# Editing a minibinder against a TFIIB-like protein

The target is a TFIIB-like protein from Actinomycetes, and the sequence shown may be a single domain of it. Its binding site combines short helical stretches with loops rich in aromatic residues and serines, along with a few positive charges.

Target sequence: MTAPLPSDGHRFRDPRTHLATLASGDVIVICPRCAGPAIVRPHSDGSRYSMFWPRRLTCTGCAYYDSWTSSSPWYWEGPIDPFFQQPLWLRANCCGGKTLWAYHGEHLDLIEDYVRARQRERGPERSFTSLLEKLPAWIKAAGNRDEILRTCRQLRAKLPE

The binder has 63 residues and three helices.

Starting design: QELLEVIEFIEKKFKRFAKSFAGNPGFKKMFKNFKKRSKEFLKDPDKYKFEDPEEFEYFLLDI

Folding the sequences together gives this model.
Amino acid sequence: MTAPLPSDGHRFRDPRTHLATLASGDVIVICPRCAGPAIVRPHSDGSRYSMFWPRRLTCTGCAYYDSWTSSSPWYWEGPIDPFFQQPLWLRANCCGGKTLWAYHGEHLDLIEDYVRARQRERGPERSFTSLLEKLPAWIKAAGNRDEILRTCRQLRAKLPE
Amino acid sequence: QELLEVIEFIEKKFKRFAKSFAGNPGFKKMFKNFKKRSKEFLKDPDKYKFEDPEEFEYFLLDI
């Protein structure tokens, strides 16, 4: 074999990440008081059911603070966080009236890496549907690739260094 | 079994929500999926592949 290894970042295998796993990171939202970035963070209650752990919303720029417990419902669709339903910090119009959104930098990285790849491979077989398997068709469409990548760069510029 | 305890835990949480959020389409869909998925699992548990209990939660909720 004489061909160079195709490890140039254009091949992507689905790591089988679930959206709820990403929601266990620091979800970045728009503060309802000052409109700056705020963090929705889980606080373990000792149980293994991390989707049900309490969350705390803390603004990075003002004194705003809120709490969520699993006595309140989730909402897992759209450009809002599942717990407080605040608009996401990382969100932008894209692709003729669509909305590109991510919880945080890791979520954005997964979308960007998926979209950038020329070859997309299935991950290990599991009995649940992954985040990437649930992505809408407009994100998967080759014709939107360049606009989505530009939009990802715009959103990444909103993250602190 | 461990997975049966997961079903019971989630079911208890959803029954608490159902009175307050019956009209919420997202909750309604998720609760319907949970009931369907738990029944499917119980009929043929050996057909399903989970590496840990969190994956089973993901399967049941279908988010």
């Amino acid at each position: 074999m004489t061909a160079p290894l195709p490890s140039d970042g254009h091949r992507f295998r689905d790591p089988r990440t679930h959206l709820a796993t990403l929601a266990s990171g620091d979800v970045i939202v728009i503060c309802p008081r000052c409109a700056g970035p705020a963090i929705v963070r889980p606080h373990s209650d000792g149980s293994r059911y991390s989707m049900f752990w309490p969350r705390r919303l803390t603004c990075t720029g003002c004194a705003y603070y809120d709490s969520w417990t699993s006595s309140s419902p989730w909402y897992w669709e759209g450009p809002i966080d599942p717990f407080f339903q605040q608009p996401l910090w990382l969100r932008a119009n894209c692709c003729g009236g669509k909305t590109l959104w991510a919880y945080h930098g890791e979520h954005l990285d997964l979308i960007e890496d998926y979209v950038r790849a020329r070859q997309r491979e299935r991950g290990p077989e599991r009995s649940f549907t992954s985040l990437l398997e649930k992505l809408p068709a407009w994100i998967k469409a080759a014709g939107n690739r360049d606009e989505i990548l530009r939009t990802c760069r715009q959103l990444r510029a909103k993250l602190p260094e | 079994q461990e997975l049966l305890e997961v079903i019971e835990f989630i079911e208890k949480k959803f029954k608490r929500f159902a009175k307050s959020f019956a009209g919420n389409p997202g909750f309604k869909k998720m609760f319907k999926n949970f009931k369907k998925r738990s029944k499917e699992f119980l009929k043929d548990p050996d057909k399903y592949k989970f590496e840990d209990p969190e994956e089973f939660e993901y399967f049941l909720l279908d988010i």

Nothing here is measured in a lab: every structure and every outcome is a computed prediction. Each variant is made from the best design so far and compared with it, and edits always refer to binder positions.

## The helical face

Is Y58N predicted to undermine what the starting design already does well?

Result: Yes, it undermines the predicted binding and is not kept. Binder Y58, in helix 3, rests against target H18, A20, M51 and F128 and hydrogen bonds to target T21. With asparagine, the binder cannot be placed reliably. The small amide probably covers too little of the surface that the ring occupies.

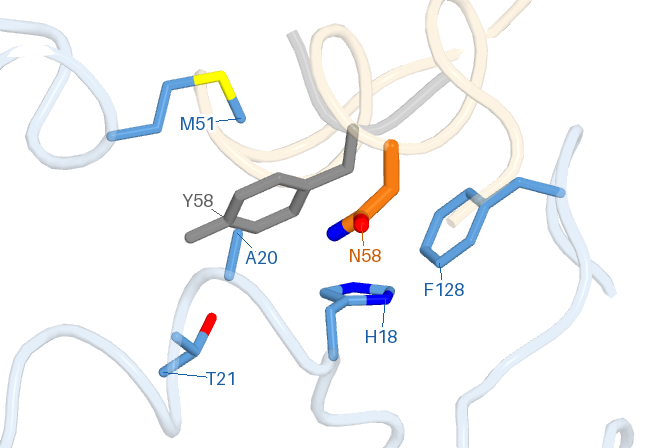
Y58N beside target H18, A20, T21, M51 and F128, with the old side chain in gray, the new one in orange and target residues in blue. The close-ups each come from a single predicted structure, whose polar contacts are dashed; the text goes by what most predictions agree on, which may be fewer bonds.

Does G26R make this a better binder in the predictions?

Result: No, a far worse one, so glycine stays. Binder G26, in helix 2, only grazes target Y75, and the arginine variant has no dependable modelled position on the target. There may be too little room here for a long, charged side chain.

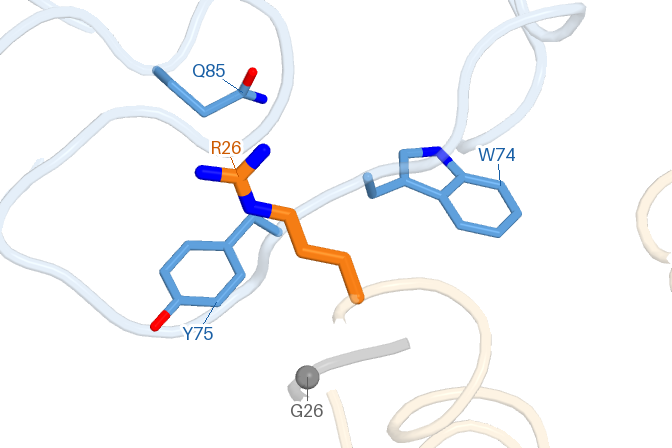
G26R beside target W74, Y75 and Q85.

Could F21Y weaken the modelled interaction with the target?

Result: Yes, it is predicted to weaken it, and the edit is dropped. Binder residue 21, in helix 1, lies against target P73 with either ring, so the contacts do not explain the loss. One possibility is that the added hydroxyl is partly shielded from water without finding a partner.

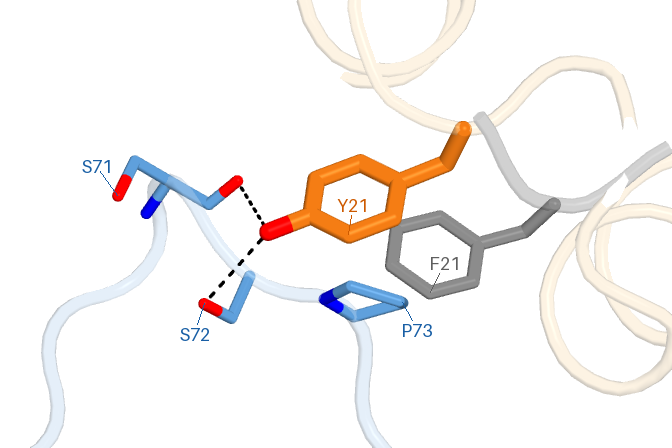
F21Y beside target S71, S72 and P73.

## Helix 3 and the C-terminal tail

Is I63P expected to raise, lower or preserve binding?

Result: It raises predicted binding greatly, and this variant becomes the best design so far. At the binder's C terminus, I63 touches target H18 and W76. Proline keeps the W76 contact, trades target H18 for L19, and hydrogen bonds through its backbone to target K134. Its compact, rigid ring may seat the chain end more snugly.

Elsewhere, binder F14 meets target F52, and binder E57 gains a hydrogen bond to the backbone of target S50. The improvement comes even though binder K49 and F50 lose their contacts with target S127, and binder R37 ends up near another positive charge, target K134.

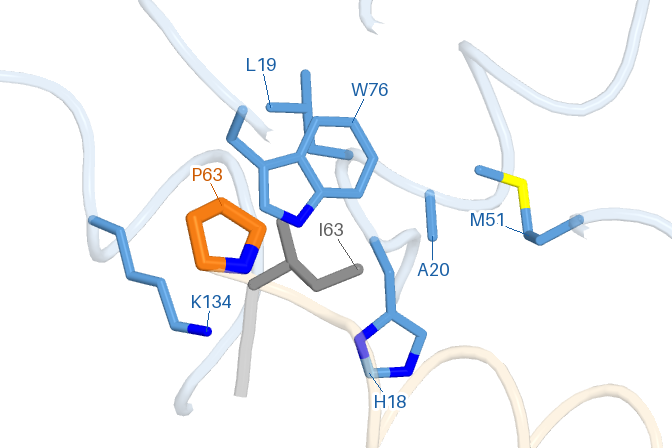
I63P among target H18, L19, A20, M51, W76 and K134.

Does E57R undermine the modelled interface of the best design so far?

Result: Yes, predicted binding suffers badly, so glutamate stays. Binder E57, in helix 3, leans on target Y49 and M51 and hydrogen bonds to the backbone of target S50 and M51. The arginine variant yields no trustworthy arrangement. A carboxylate can accept hydrogen bonds from backbone NH groups and arginine's side chain cannot, which plausibly accounts for the loss.

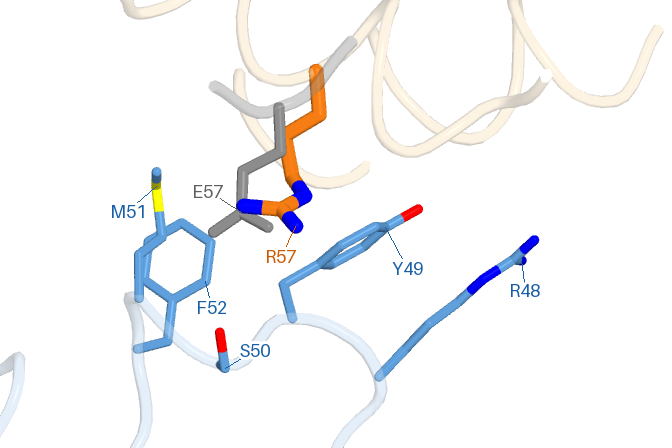
E57R beside target R48, Y49, S50, M51 and F52.

With P63 in place, does Y58N make a better predicted binder?

Result: No, a far worse one, and it is set aside. Binder Y58 now contacts target H18, A20, T21, S24 and M51, with hydrogen bonds to target S24 and S50. Asparagine touches target H18 and A20 and bonds to T21, but misses the rest. Binder E57 also loses its hydrogen bonds to the target backbone, and binder F14 leaves target F52. A new contact between binder F50 and target F128 does not compensate.

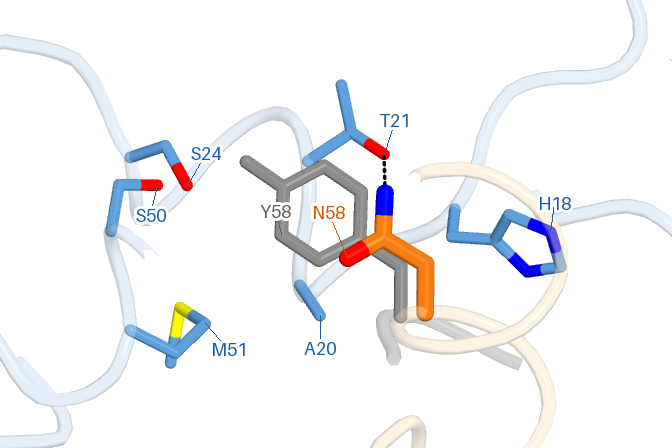
Y58N beside target H18, A20, T21, S24, S50 and M51.

Could P63Y weaken the computed interaction?

Result: Yes, it is expected to weaken it severely, so proline remains. Binder P63 nestles against target L19 and W76 while its backbone bonds to target K134. With tyrosine, the binder's placement becomes uncertain. A larger ring on a freer backbone may be unable to reproduce that fit.

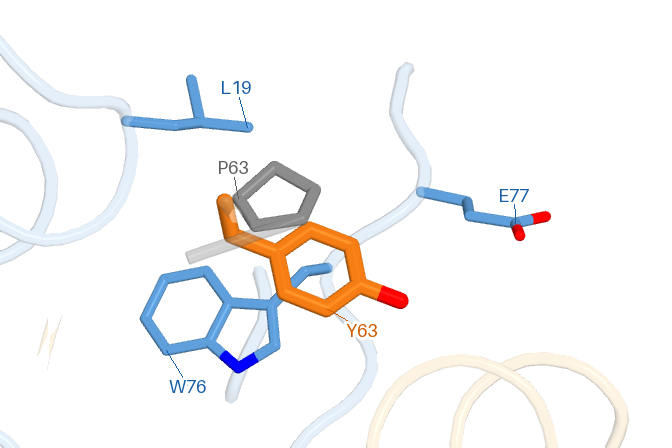
P63Y beside target L19, W76 and E77.

Does P63D raise, lower or preserve predicted binding?

Result: It lowers predicted binding sharply and is not carried forward. No reliable complex emerges, so the new contacts are unknown. A negative charge might seem suited to nearby target K134, but the proline ring of the binder faces target L19 and W76. Those nonpolar side chains are probably poor company for aspartate.

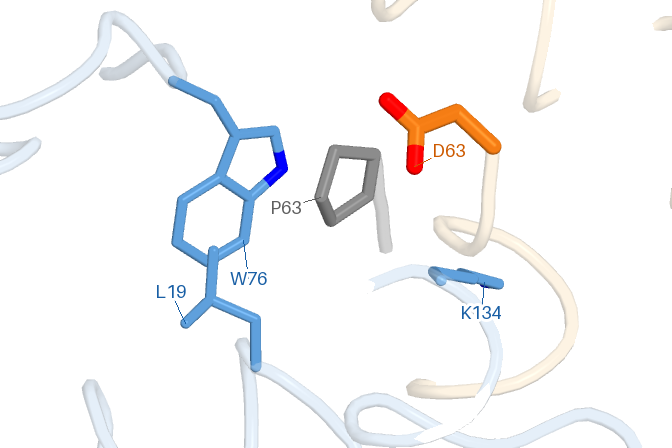
P63D laid onto the earlier design's pose, with target L19, W76 and K134.

## The connecting loops and helix 3

Is K49G predicted to undermine what the best design so far does well?

Result: No, it builds on it, and the variant with I63P/K49G becomes the best design so far. Binder K49, in the loop before helix 3, has no lasting target contact at this stage, and glycine only brushes target R126. Nearby, binder K47 gains a contact with target S127 and binder F50 with target F128, while binder P53 eases away from target R48. Glycine's flexibility may let its neighbours settle against the target.

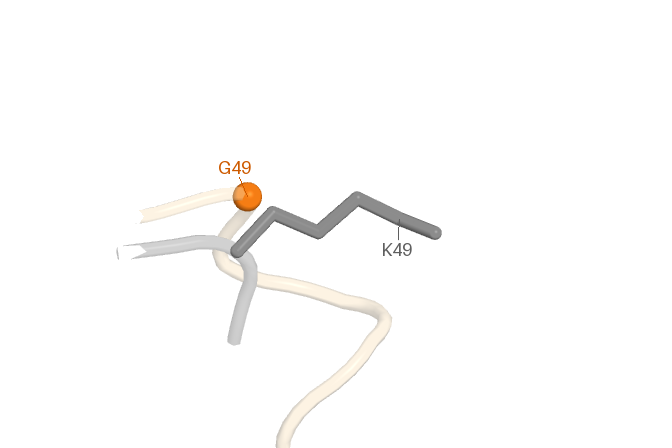
K49G, with no target residue close enough to be drawn.

With G49 and P63 in place, does Y58N make a better binder in the predictions?

Result: No, a much worse one, and tyrosine stays. Binder Y58 sits against target A20, T21, S24 and M51 and hydrogen bonds to target S24 and S50. Asparagine offers only a hydrogen bond to target T21. Binder E57 again loses its bonds to the backbone of target S50 and M51, suggesting that the tyrosine also helps position its neighbour.

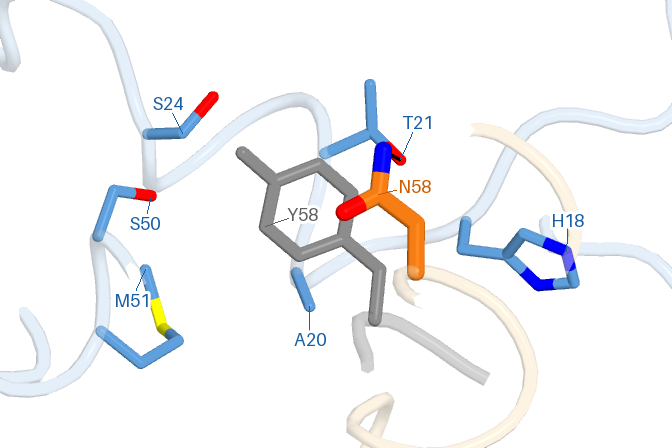
Y58N among target H18, A20, T21, S24, S50 and M51.

Could A22G weaken the modelled interaction?

Result: Unlikely; predicted binding stays about the same, and the edit is not adopted. Binder residue 22, in the loop after helix 1, makes no consistent target contact as either alanine or glycine. Removing a methyl group here appears to matter little.

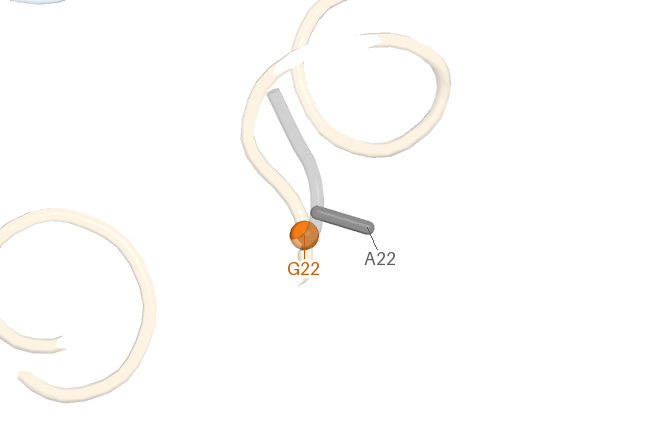
A22G, with no target residue near enough to be shown.

Is P53Q expected to raise, lower or preserve binding?

Result: It lowers predicted binding greatly, so proline is retained. Binder P53, early in helix 3, just skims target R48, whereas glutamine makes fuller contact with it. Binder E54 also gains a hydrogen bond to target S50, while binder F17 loses touch with target F52. These contacts do not readily explain so large a loss. Proline may help by fixing the shape of the start of the helix.

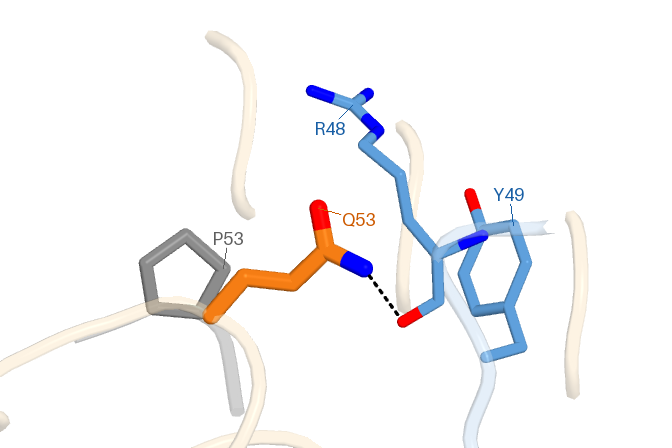
P53Q beside target R48 and Y49.

## Along the target's aromatic patch

Does L61F undermine the predicted fit of the best design so far?

Result: Yes, severely, and leucine stays. Binder L61, in helix 3, fits among target M51, F52 and W74, and its backbone hydrogen bonds to target W76. The phenylalanine variant finds no convincing placement. Both residues are hydrophobic, so the likely problem is the size and flat shape of the ring.

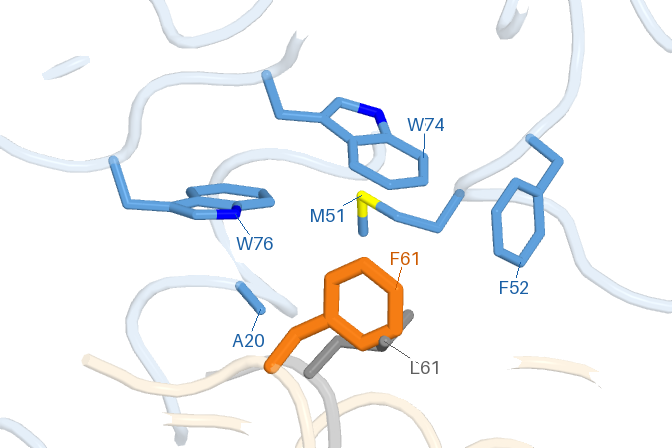
L61F among target A20, M51, F52, W74 and W76.

Does F9K make this a better predicted binder?

Result: No, a far worse one, and it is discarded. Binder F9, in helix 1, lies against target Y49 and F52, and lysine still reaches both. Binder K13 gains a contact with target W74 and hydrogen bonds to the backbone of target S70 and S72. However, binder F17 leaves target F52 and S70, and binder F21 leaves target S72. A flexible, charged chain probably covers the target's rings less well than phenylalanine does.

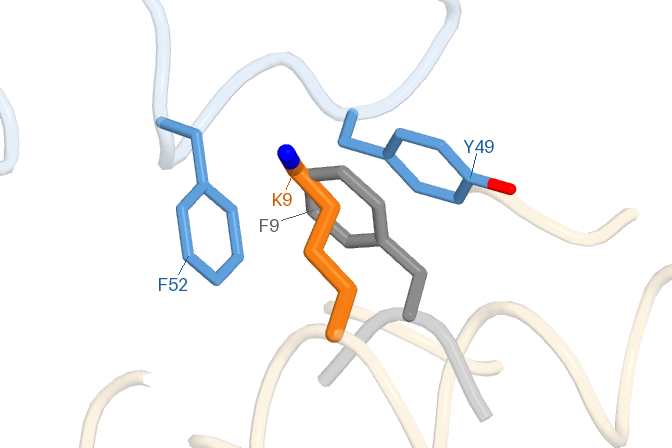
F9K beside target Y49 and F52.

Could K13L weaken the computed interaction?

Result: Yes, it is predicted to weaken it greatly, so lysine stays. Binder K13, in helix 1, rests on target F52. Leucine touches target Y49 as well, but the whole binder shifts. Binder V6 loses target Y49, and binder F9 and I10 lose target F52. New contacts, such as binder F21 with target S70 and binder M30 with target M51, do not make up for this. The branched side chain may favor a local fit that misaligns the rest of the helix.

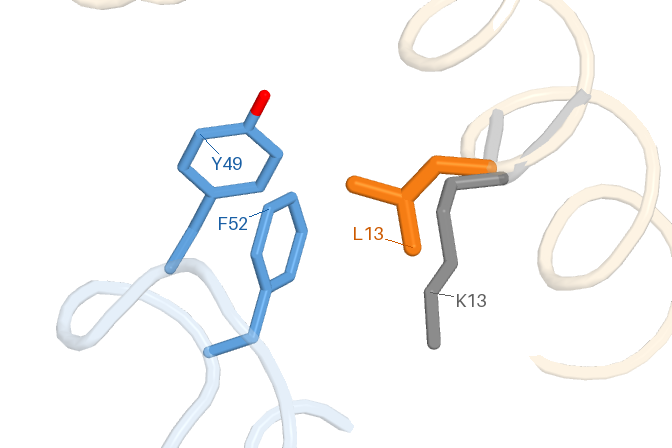
K13L, with the old binder laid onto the new pose beside target Y49 and F52.

Does P63R raise, lower or preserve modelled binding?

Result: It lowers predicted binding steeply and is not kept. Binder P63 contacts target L19 and W76 and bonds to target K134, whereas the arginine variant cannot be positioned with confidence. Isoleucine, tyrosine and aspartate also fall well short here, which points to proline's compact shape and constrained backbone more than to charge alone.

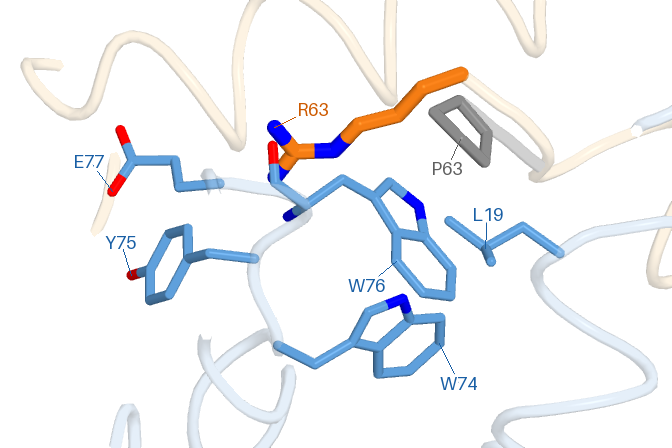
P63R laid onto the earlier design's pose, with target L19, W74, Y75, W76 and E77.

## The whole interface

The best design overall carries K49G/I63P and is predicted to bind far better than the start, with a confidently modelled interface.

Final sequence: QELLEVIEFIEKKFKRFAKSFAGNPGFKKMFKNFKKRSKEFLKDPDKYGFEDPEEFEYFLLDP

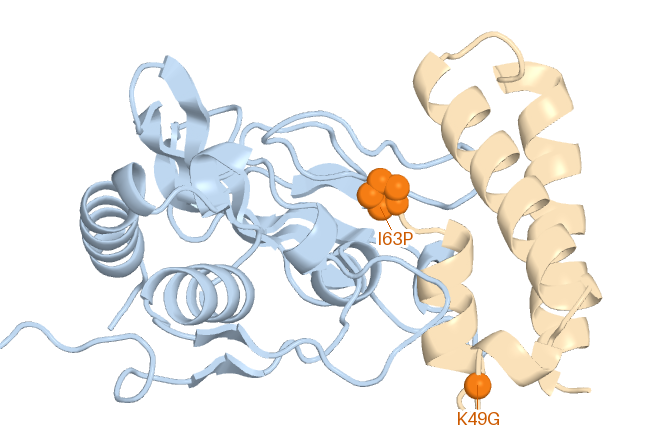
The final complex, with the target in pale blue, the binder in pale orange and the side chains that differ from the start as orange spheres.

The predictions favor a binder anchored by helix 3 and its tail. They favor tyrosine at binder position 58 to cover target A20 and M51 and bond to target S24 and S50, and glutamate at 57 to engage the backbone of target S50 and M51. Leucine at 61 suits the space among target M51, F52 and W74, and proline at 63 suits target L19 and W76. Salt bridges from binder E55 to target R126 and binder D62 to target K134 accompany these, though no variant tests them.

In binder helix 1, the predictions favor F9 and K13 against target F52, and F21 against target P73. They also favor binder G26, G49 and P53, which hardly touch the target and probably contribute room, flexibility or backbone shape.

The changes they disfavor are shrinking binder residue 58 to asparagine, reversing the charge at 57, adding bulk at 26 or 61, and replacing proline at 53 or 63. In helix 1, they argue against lysine at 9, leucine at 13 and an added hydroxyl at 21.